Engineer: The target is a SnoaL-like domain-containing protein from Cyanophyceae. Its site spans a helical surface and neighbouring strands, and our binder is a nanobody.

Target sequence: MKLQNQSVYKYSIESKISLHSIVLNYYQLIDEQKINEVLNLFSETASYARCEEVFSGIKALENFYKNERKITGHHEIKNLWIIGRTAIVEGIFRGKGADGKPKKVSFADFFTFNDEGKVQNRRTYLMLGGSYVKA

Starting nanobody: QVQLQESGGGLVQPGGSLRLSCAASGSISKYNIMGWYRQVPGKERELVATIDTFDNADFADSARGRFTISRGNAKNTVYLQMNNLKPEDTAVYYCWSLNVLGGQPETWGQGTQVTVSS

In silico complex, binder last:
Amino acid sequence: MKLQNQSVYKYSIESKISLHSIVLNYYQLIDEQKINEVLNLFSETASYARCEEVFSGIKALENFYKNERKITGHHEIKNLWIIGRTAIVEGIFRGKGADGKPKKVSFADFFTFNDEGKVQNRRTYLMLGGSYVKA
Amino acid sequence: QVQLQESGGGLVQPGGSLRLSCAASGSISKYNIMGWYRQVPGKERELVATIDTFDNADFADSARGRFTISRGNAKNTVYLQMNNLKPEDTAVYYCWSLNVLGGQPETWGQGTQVTVSS
Repeated sequence: MKLQNQSVYKYSIESKISLHSIVLNYYQLIDEQKINEVLNLFSETASYARCEEVFSGIKALENFYKNERKITGHHEIKNLWIIGRTAIVEGIFRGKGADGKPKKVSFADFFTFNDEGKVQNRRTYLMLGGSYVKA
Repeated sequence: QVQLQESGGGLVQPGGSLRLSCAASGSISKYNIMGWYRQVPGKERELVATIDTFDNADFADSARGRFTISRGNAKNTVYLQMNNLKPEDTAVYYCWSLNVLGGQPETWGQGTQVTVSS
């Protein structure tokens, strides 16, 4: 079976399968530290928002992934939903933080894709800040 | 290697129901999407329904609202419940599995005939 659109009125399910594959591949690639392959998933004009930062354009993304991202580990994906050209992910990261110490953090990611199947926007939410609500 | 075996096909009257089963054996990746295609002689196989590793289902327009897809308790069995069957649902139904991260990208079953006729 071909996953690519073959004719007019090709089914939306096949488009969802393609996006499903791209999202899971992102986490496999980033866990394996294959940064250039990770960057190839993004459009030239893509943006990534995380915490209090926004990285706009492929040059900013390249700098983030190659020089600023200091975590290593494994993303355990718990759920993935595809709605149109948006993928929503829930997962748990287990590994080492930027300080080299063990870290476990639950996360959500929102990916939006352009017409070419490249990531146009990524947004990450981390389940942190327990002391914000409780002392 | 993944192997897929379908069952549950047969002859049914219009408006009736059938439940197709697909048992998978061998090494199944946790990233496998499973589903059903169908083929009418002289036409290309067309996607009917899929279920992903997180149990999210999707359906072709021709099946939406009439068919449901689910996994069994062992997670290596997939079911297609077909309700309110119509003559145009007559086809050979194939179980299908896709490893979305590569390795063994696609696997097909042998097919099971569904005939909807008065």

Analyst: All structures and binding outcomes here are computed, not measured. Numbering runs sequentially along each chain, without an antibody scheme.

Engineer: What do the binder changes F54Y, N56G and L98I do?

Analyst: In CDR2, Phe54 lies against target residues Ile77 through Leu80, and Asn56 hydrogen-bonds to that leucine's backbone. CDR3's Leu98 grazes target Ile17. Predicted binding is greatly reduced, and no reliable pose emerges. Disturbing the strand contacts is a plausible cause.

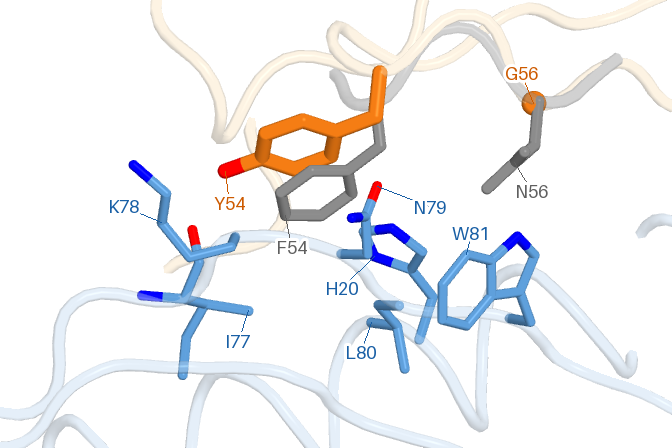
F54Y and N56G overlaid on the earlier pose near target Ile77 through Trp81, with old side chains gray, new ones orange and target residues blue. Throughout, dashed lines are the polar contacts of just the one model drawn; the discussion ignores those that don't recur across predictions.

Engineer: And N56W with L98M?

Analyst: These replace the same backbone-bonding asparagine and lightly touching leucine. Again predicted binding is sharply reduced, with no dependable pose. Tryptophan may be unable to reproduce asparagine's hydrogen bond, though neither change is isolated.

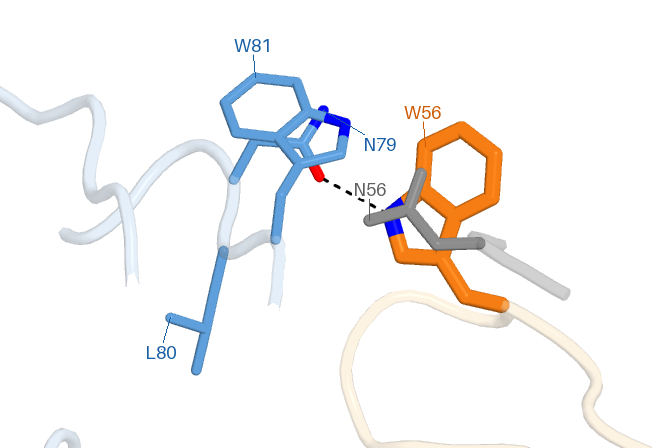
N56W beside target Asn79, Leu80 and Trp81.

Engineer: What about P105R?

Analyst: Pro105 in CDR3 has no persistent target contact. Predicted binding is improved, making this the running best. Arginine has no steady partner either, but binder Leu101 gains target Gln28, while binder Asp58 stops packing against target Lys16. The contacts don't clearly explain the gain.

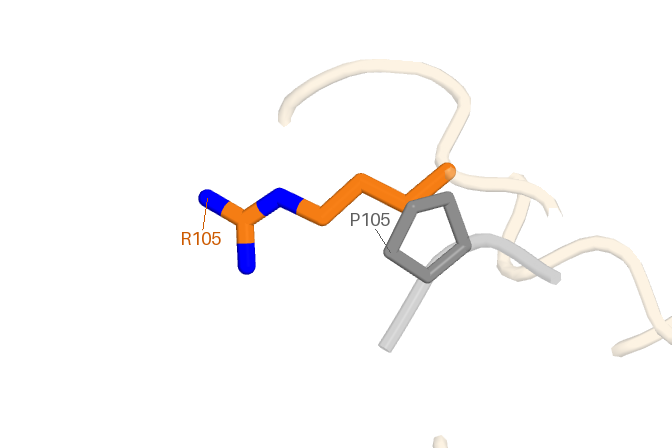
P105R, with no target residue close enough to draw.

Engineer: How does a candidate with F54S, N56S and F59N fare?

Analyst: Binder Phe54 and Asn56 hold the strand, while Phe59 brushes target Tyr9 and Ile13. Predicted binding is greatly reduced. The pose is uncertain, perhaps because serines are too small to preserve the strand contacts.

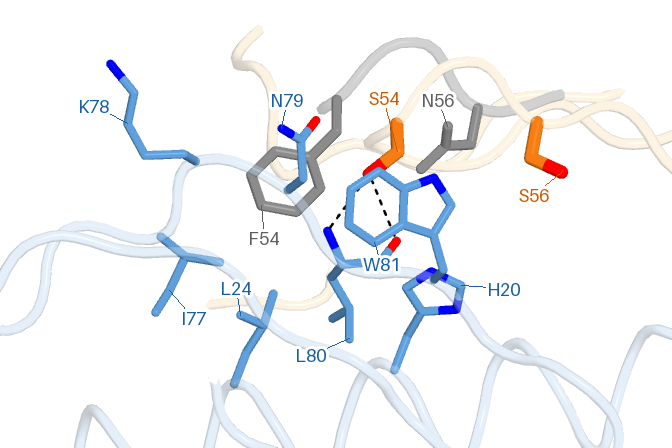
F54S and N56S near target Ile77 through Trp81.

Engineer: And F59Y alone?

Analyst: This adds a hydroxyl to the ring brushing target Tyr9 and Ile13. Predicted binding is essentially unchanged, so the running best stays. Tyrosine grazes only Ile13, suggesting a peripheral position.

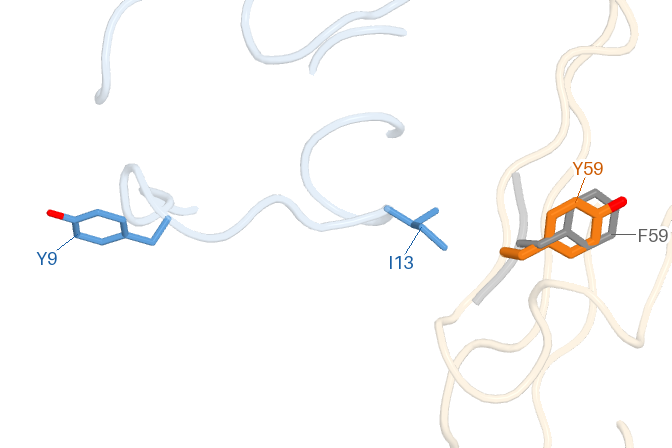
F59Y beside target Tyr9 and Ile13.

Engineer: What happens with N99A, L101V and Q104F?

Analyst: In CDR3, Asn99 has no steady partner, Leu101 touches target Leu24, Asn25 and Gln28, and Gln104 meets target Ser21. Predicted binding is improved, and all three carry forward. Alanine makes no lasting contact, valine keeps Leu24 and Gln28, and phenylalanine covers Ser21. Target His20 trades a hydrogen bond with binder Asp52 for packing with binder Phe54, and binder Asp58 packs against target Lys16 again. The new ring may bury more surface, but no single change earns the credit.

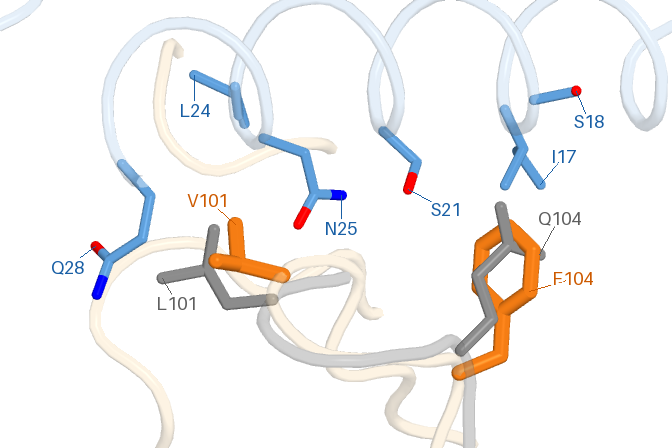
L101V and Q104F near target Ser21, Leu24, Asn25 and Gln28.

Engineer: What does G102R do?

Analyst: Binder Gly102 hydrogen-bonds through its backbone to target Asn25. Predicted binding is greatly reduced. Arginine keeps that bond, touches target Gln28 and forms a salt bridge with Glu32, but sits near the target's positive Lys34. Repulsion, together with lost packing on target His20 and Leu24, may outweigh those gains.

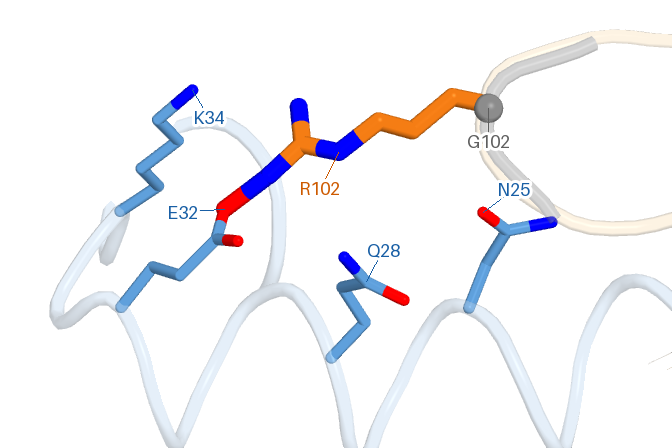
G102R among target Asn25, Gln28, Glu32 and Lys34.

Engineer: How about Y31N with L98I?

Analyst: CDR1's Tyr31 rests on target Leu24 and Ile77, and binder Leu98 grazes target Ile17. Here predicted binding is reduced. Asparagine has no steady contact, and isoleucine only skims target Leu3 and Ile17. New contacts elsewhere with target His20 and Ile17 apparently cannot replace a ring bridging helix and strand.

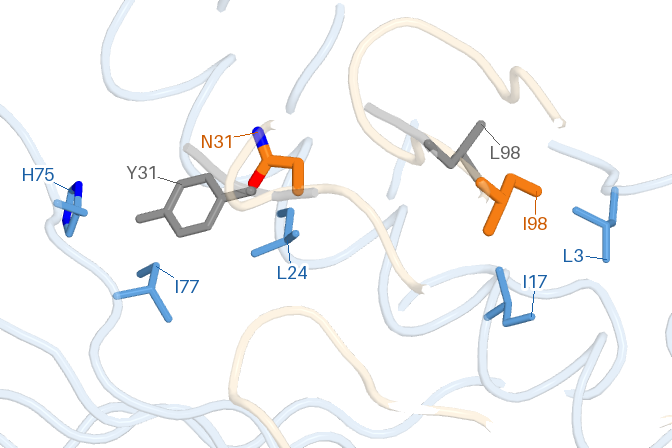
Y31N and L98I with target Leu3, Ile17, Leu24 and Ile77.

Engineer: And D52L, D58Q and F59I?

Analyst: Binder Asp52 touches target His20. Binder Asp58 packs against target Ile13 and Lys16, forming a salt bridge with the lysine, and Phe59 grazes that isoleucine. Predicted binding is strongly reduced, leaving no trustworthy pose. Removing two negative charges near the lysine and histidine may be responsible.

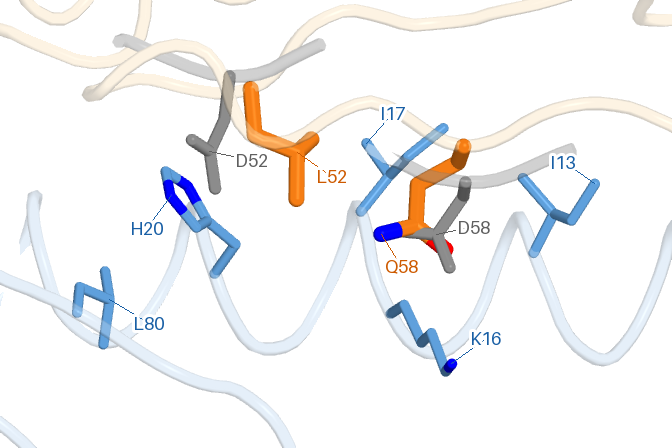
D58Q and D52L near target Ile13, Lys16 and His20.

Engineer: What comes of F54P with F59L?

Analyst: Binder Phe54 now covers target His20 as well as the strand, while Phe59 skims target Ile13. Predicted binding is greatly reduced, with no settled pose. Proline probably sacrifices the aromatic packing and may distort the loop.

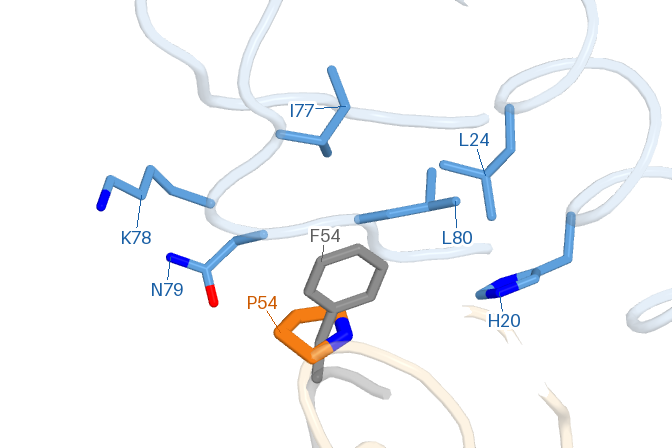
F54P overlaid on the earlier pose, near target His20 and Ile77 through Leu80.

Engineer: What about F54Q, V100L and V101I?

Analyst: Besides that same ring, these replace binder Val100, whose backbone bonds to target Ser21 and Asn25, and Val101, which touches target Leu24 and Gln28. The candidate's predicted binding is much reduced. No reliable pose remains. Losing the ring is a likely cause, though the larger CDR3 residues could contribute.

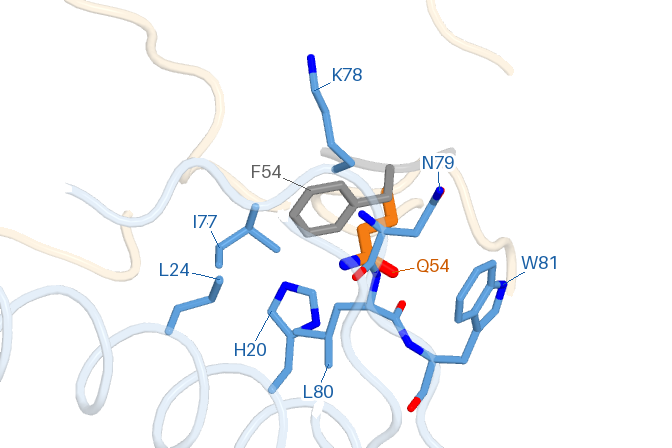
F54Q overlaid on the earlier pose, near target His20 and Ile77 through Trp81.

Engineer: And K30A, T50W and F54W?

Analyst: Binder Lys30 and Thr50 lightly touch target His74 and Ile13 respectively, while Phe54 covers the strand. Predicted binding is reduced. Alanine has no steady contact, binder Trp50 spreads over target Ile13, Lys16, Ile17 and His20, and Trp54 adds hydrogen bonds to the strand's backbone. However, binder Val100 loses both backbone bonds and Ile33 loses target Ile17, so the added bulk may unseat other loops.

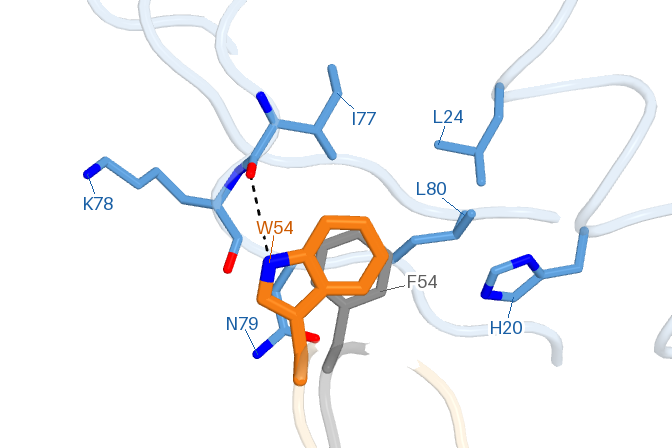
F54W against target Ile77 through Leu80.

Engineer: How do Y31S, F59L and V100R fare?

Analyst: Binder Tyr31 bridges target Leu24 and Ile77, Phe59 grazes target Ile13, and Val100 bonds to target Ser21 and Asn25. Predicted binding is sharply reduced. The pose shifts: serine hydrogen-bonds to target His20 and Ser21, arginine to target Ser18, and leucine has no stable partner. These new bonds seem a poor exchange for the original anchors.

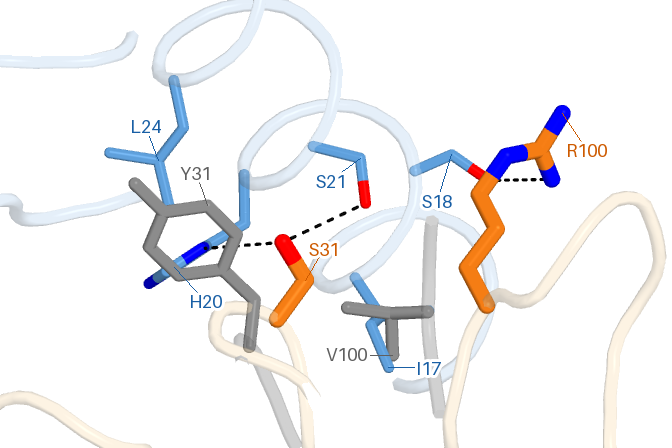
Y31S and V100R near target Ser18, His20 and Ser21, with the old binder overlaid on the new pose.

Engineer: What about Y31L with T53I?

Analyst: Binder Tyr31 makes that same bridge, and Thr53 has no regular partner. Predicted binding is greatly reduced. Neither replacement holds a target contact, and despite gains elsewhere, binder Val100 loses its bond to target Ser21. Hydrophobicity without tyrosine's reach may be insufficient.

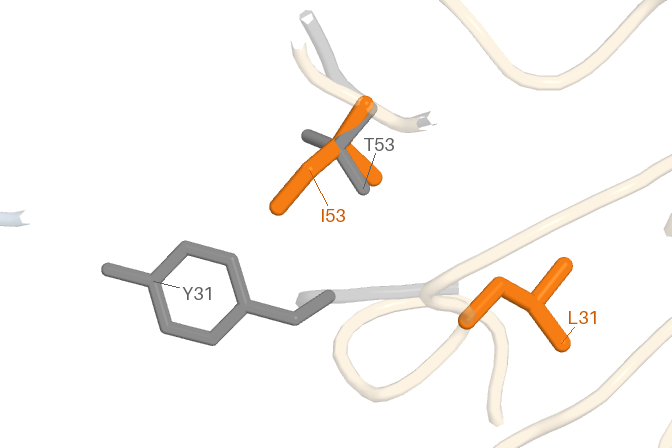
Y31L and T53I, with the old binder overlaid on the new pose and no target residue close enough to draw.

Engineer: And V101L with G102L?

Analyst: Binder Val101 touches target Leu24 and Gln28, and Gly102 bonds to target Asn25. Predicted binding is improved, and this becomes the running best. The restored Leu101 adds packing on Asn25, while Leu102 keeps the backbone bond and reaches target Leu29. Extending the nonpolar cover along the helix probably helps.

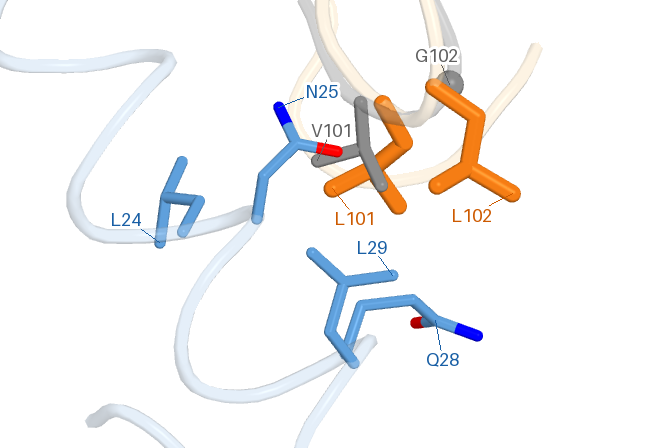
V101L and G102L along target Leu24, Asn25, Gln28 and Leu29.

Engineer: What do D52Y and N56H do?

Analyst: Binder Asp52 meets target His20, and Asn56 bonds to target Leu80's backbone. With this pair, predicted binding is greatly reduced. Tyrosine contacts target Lys16, Ile17 and His20, while histidine bonds to target Asn79 and touches Trp81. The lost backbone bond and negative charge may matter more than these additions.

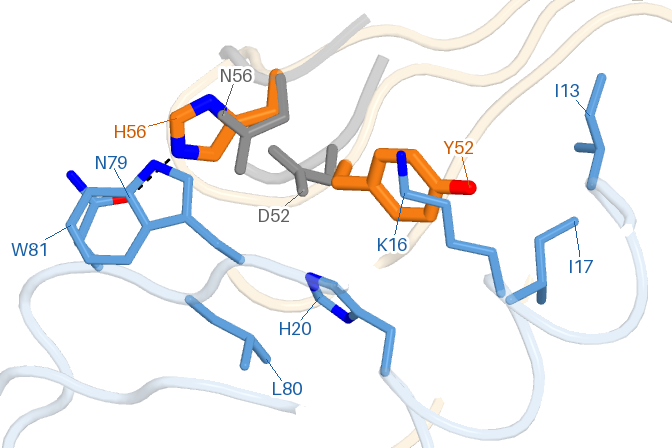
D52Y and N56H near target Lys16, His20, Asn79 and Trp81.

Engineer: How about K30R, L101V and L102R?

Analyst: Binder Lys30 skims target His74, and the two leucines cover target Leu24, Asn25, Gln28 and Leu29. Predicted binding is strongly reduced. Binder Arg30 has no steady contact, Val101 loses Gln28, and Arg102 exchanges Leu29 for Gln28 and a salt bridge with target Glu32. As with G102R, arginine seems ill suited here despite the charge pairing.

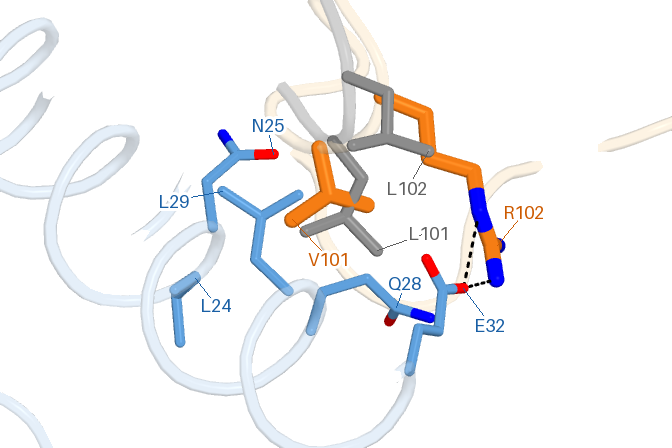
L102R and L101V near target Gln28, Leu29 and Glu32.

Engineer: And F59L, V100K and L101R?

Analyst: Binder Phe59 grazes target Ile13, Val100 bonds to target Ser21 and Asn25, and Leu101 covers target Leu24, Asn25 and Gln28. Predicted binding is greatly reduced. Leucine still grazes Ile13, lysine touches Leu24, and arginine only brushes Gln28. The backbone bonds from binder positions 100 and 102 disappear, suggesting that long, charged side chains displace the loop.

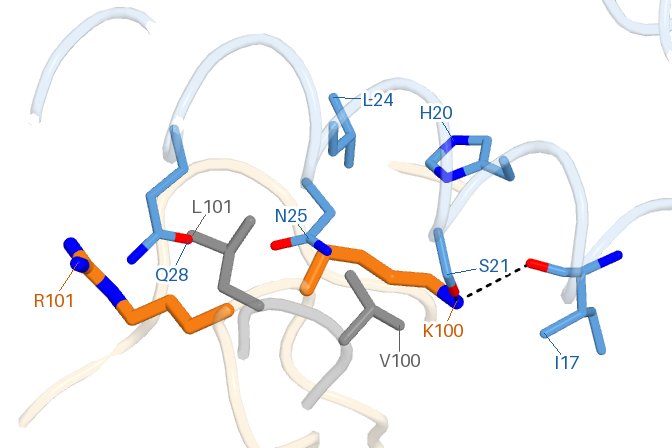
V100K and L101R near target Ser21, Leu24, Asn25 and Gln28.

Engineer: Which candidate is best overall?

Analyst: The one carrying N99A, G102L, Q104F and P105R, with position 101 back to leucine. Its predicted binding is greatly improved over the start, and its interface is modelled with confidence.

Final nanobody: QVQLQESGGGLVQPGGSLRLSCAASGSISKYNIMGWYRQVPGKERELVATIDTFDNADFADSARGRFTISRGNAKNTVYLQMNNLKPEDTAVYYCWSLAVLLGFRETWGQGTQVTVSS

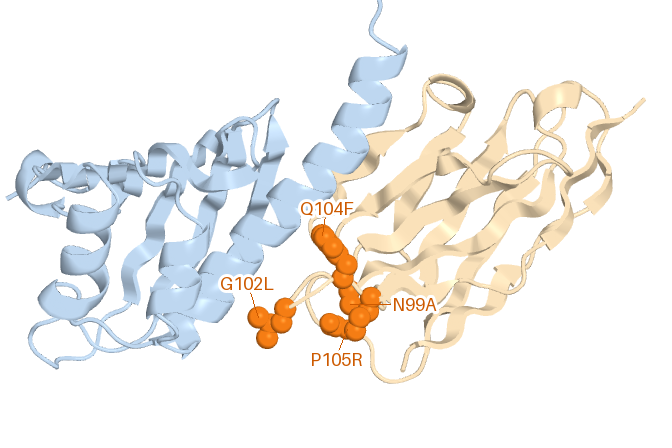
The final complex, with the target pale blue, the binder pale orange and side chains that differ from the start as orange spheres.

Engineer: So what does this target want from a binder?

Analyst: At the strand, the predictions favor an aromatic Phe54 and a compact Asn56 bonding to target Leu80's backbone, with binder Tyr31 bridging to the helix. They favor acidic binder residues Asp52 and Asp58 beside target His20 and Lys16, and nonpolar Ile33 and Leu47 against target Ile17 and Ile13. In CDR3, they favor hydrophobic Val100, Leu101, Leu102 and Phe104, with the loop's backbone bonded to target Ser21 and Asn25.

They disfavor positive charges at binder positions 100 through 102, and bulky CDR2 replacements that gain contacts at the expense of existing backbone hydrogen bonds. Most changes come in groups, so these individual preferences remain inferences.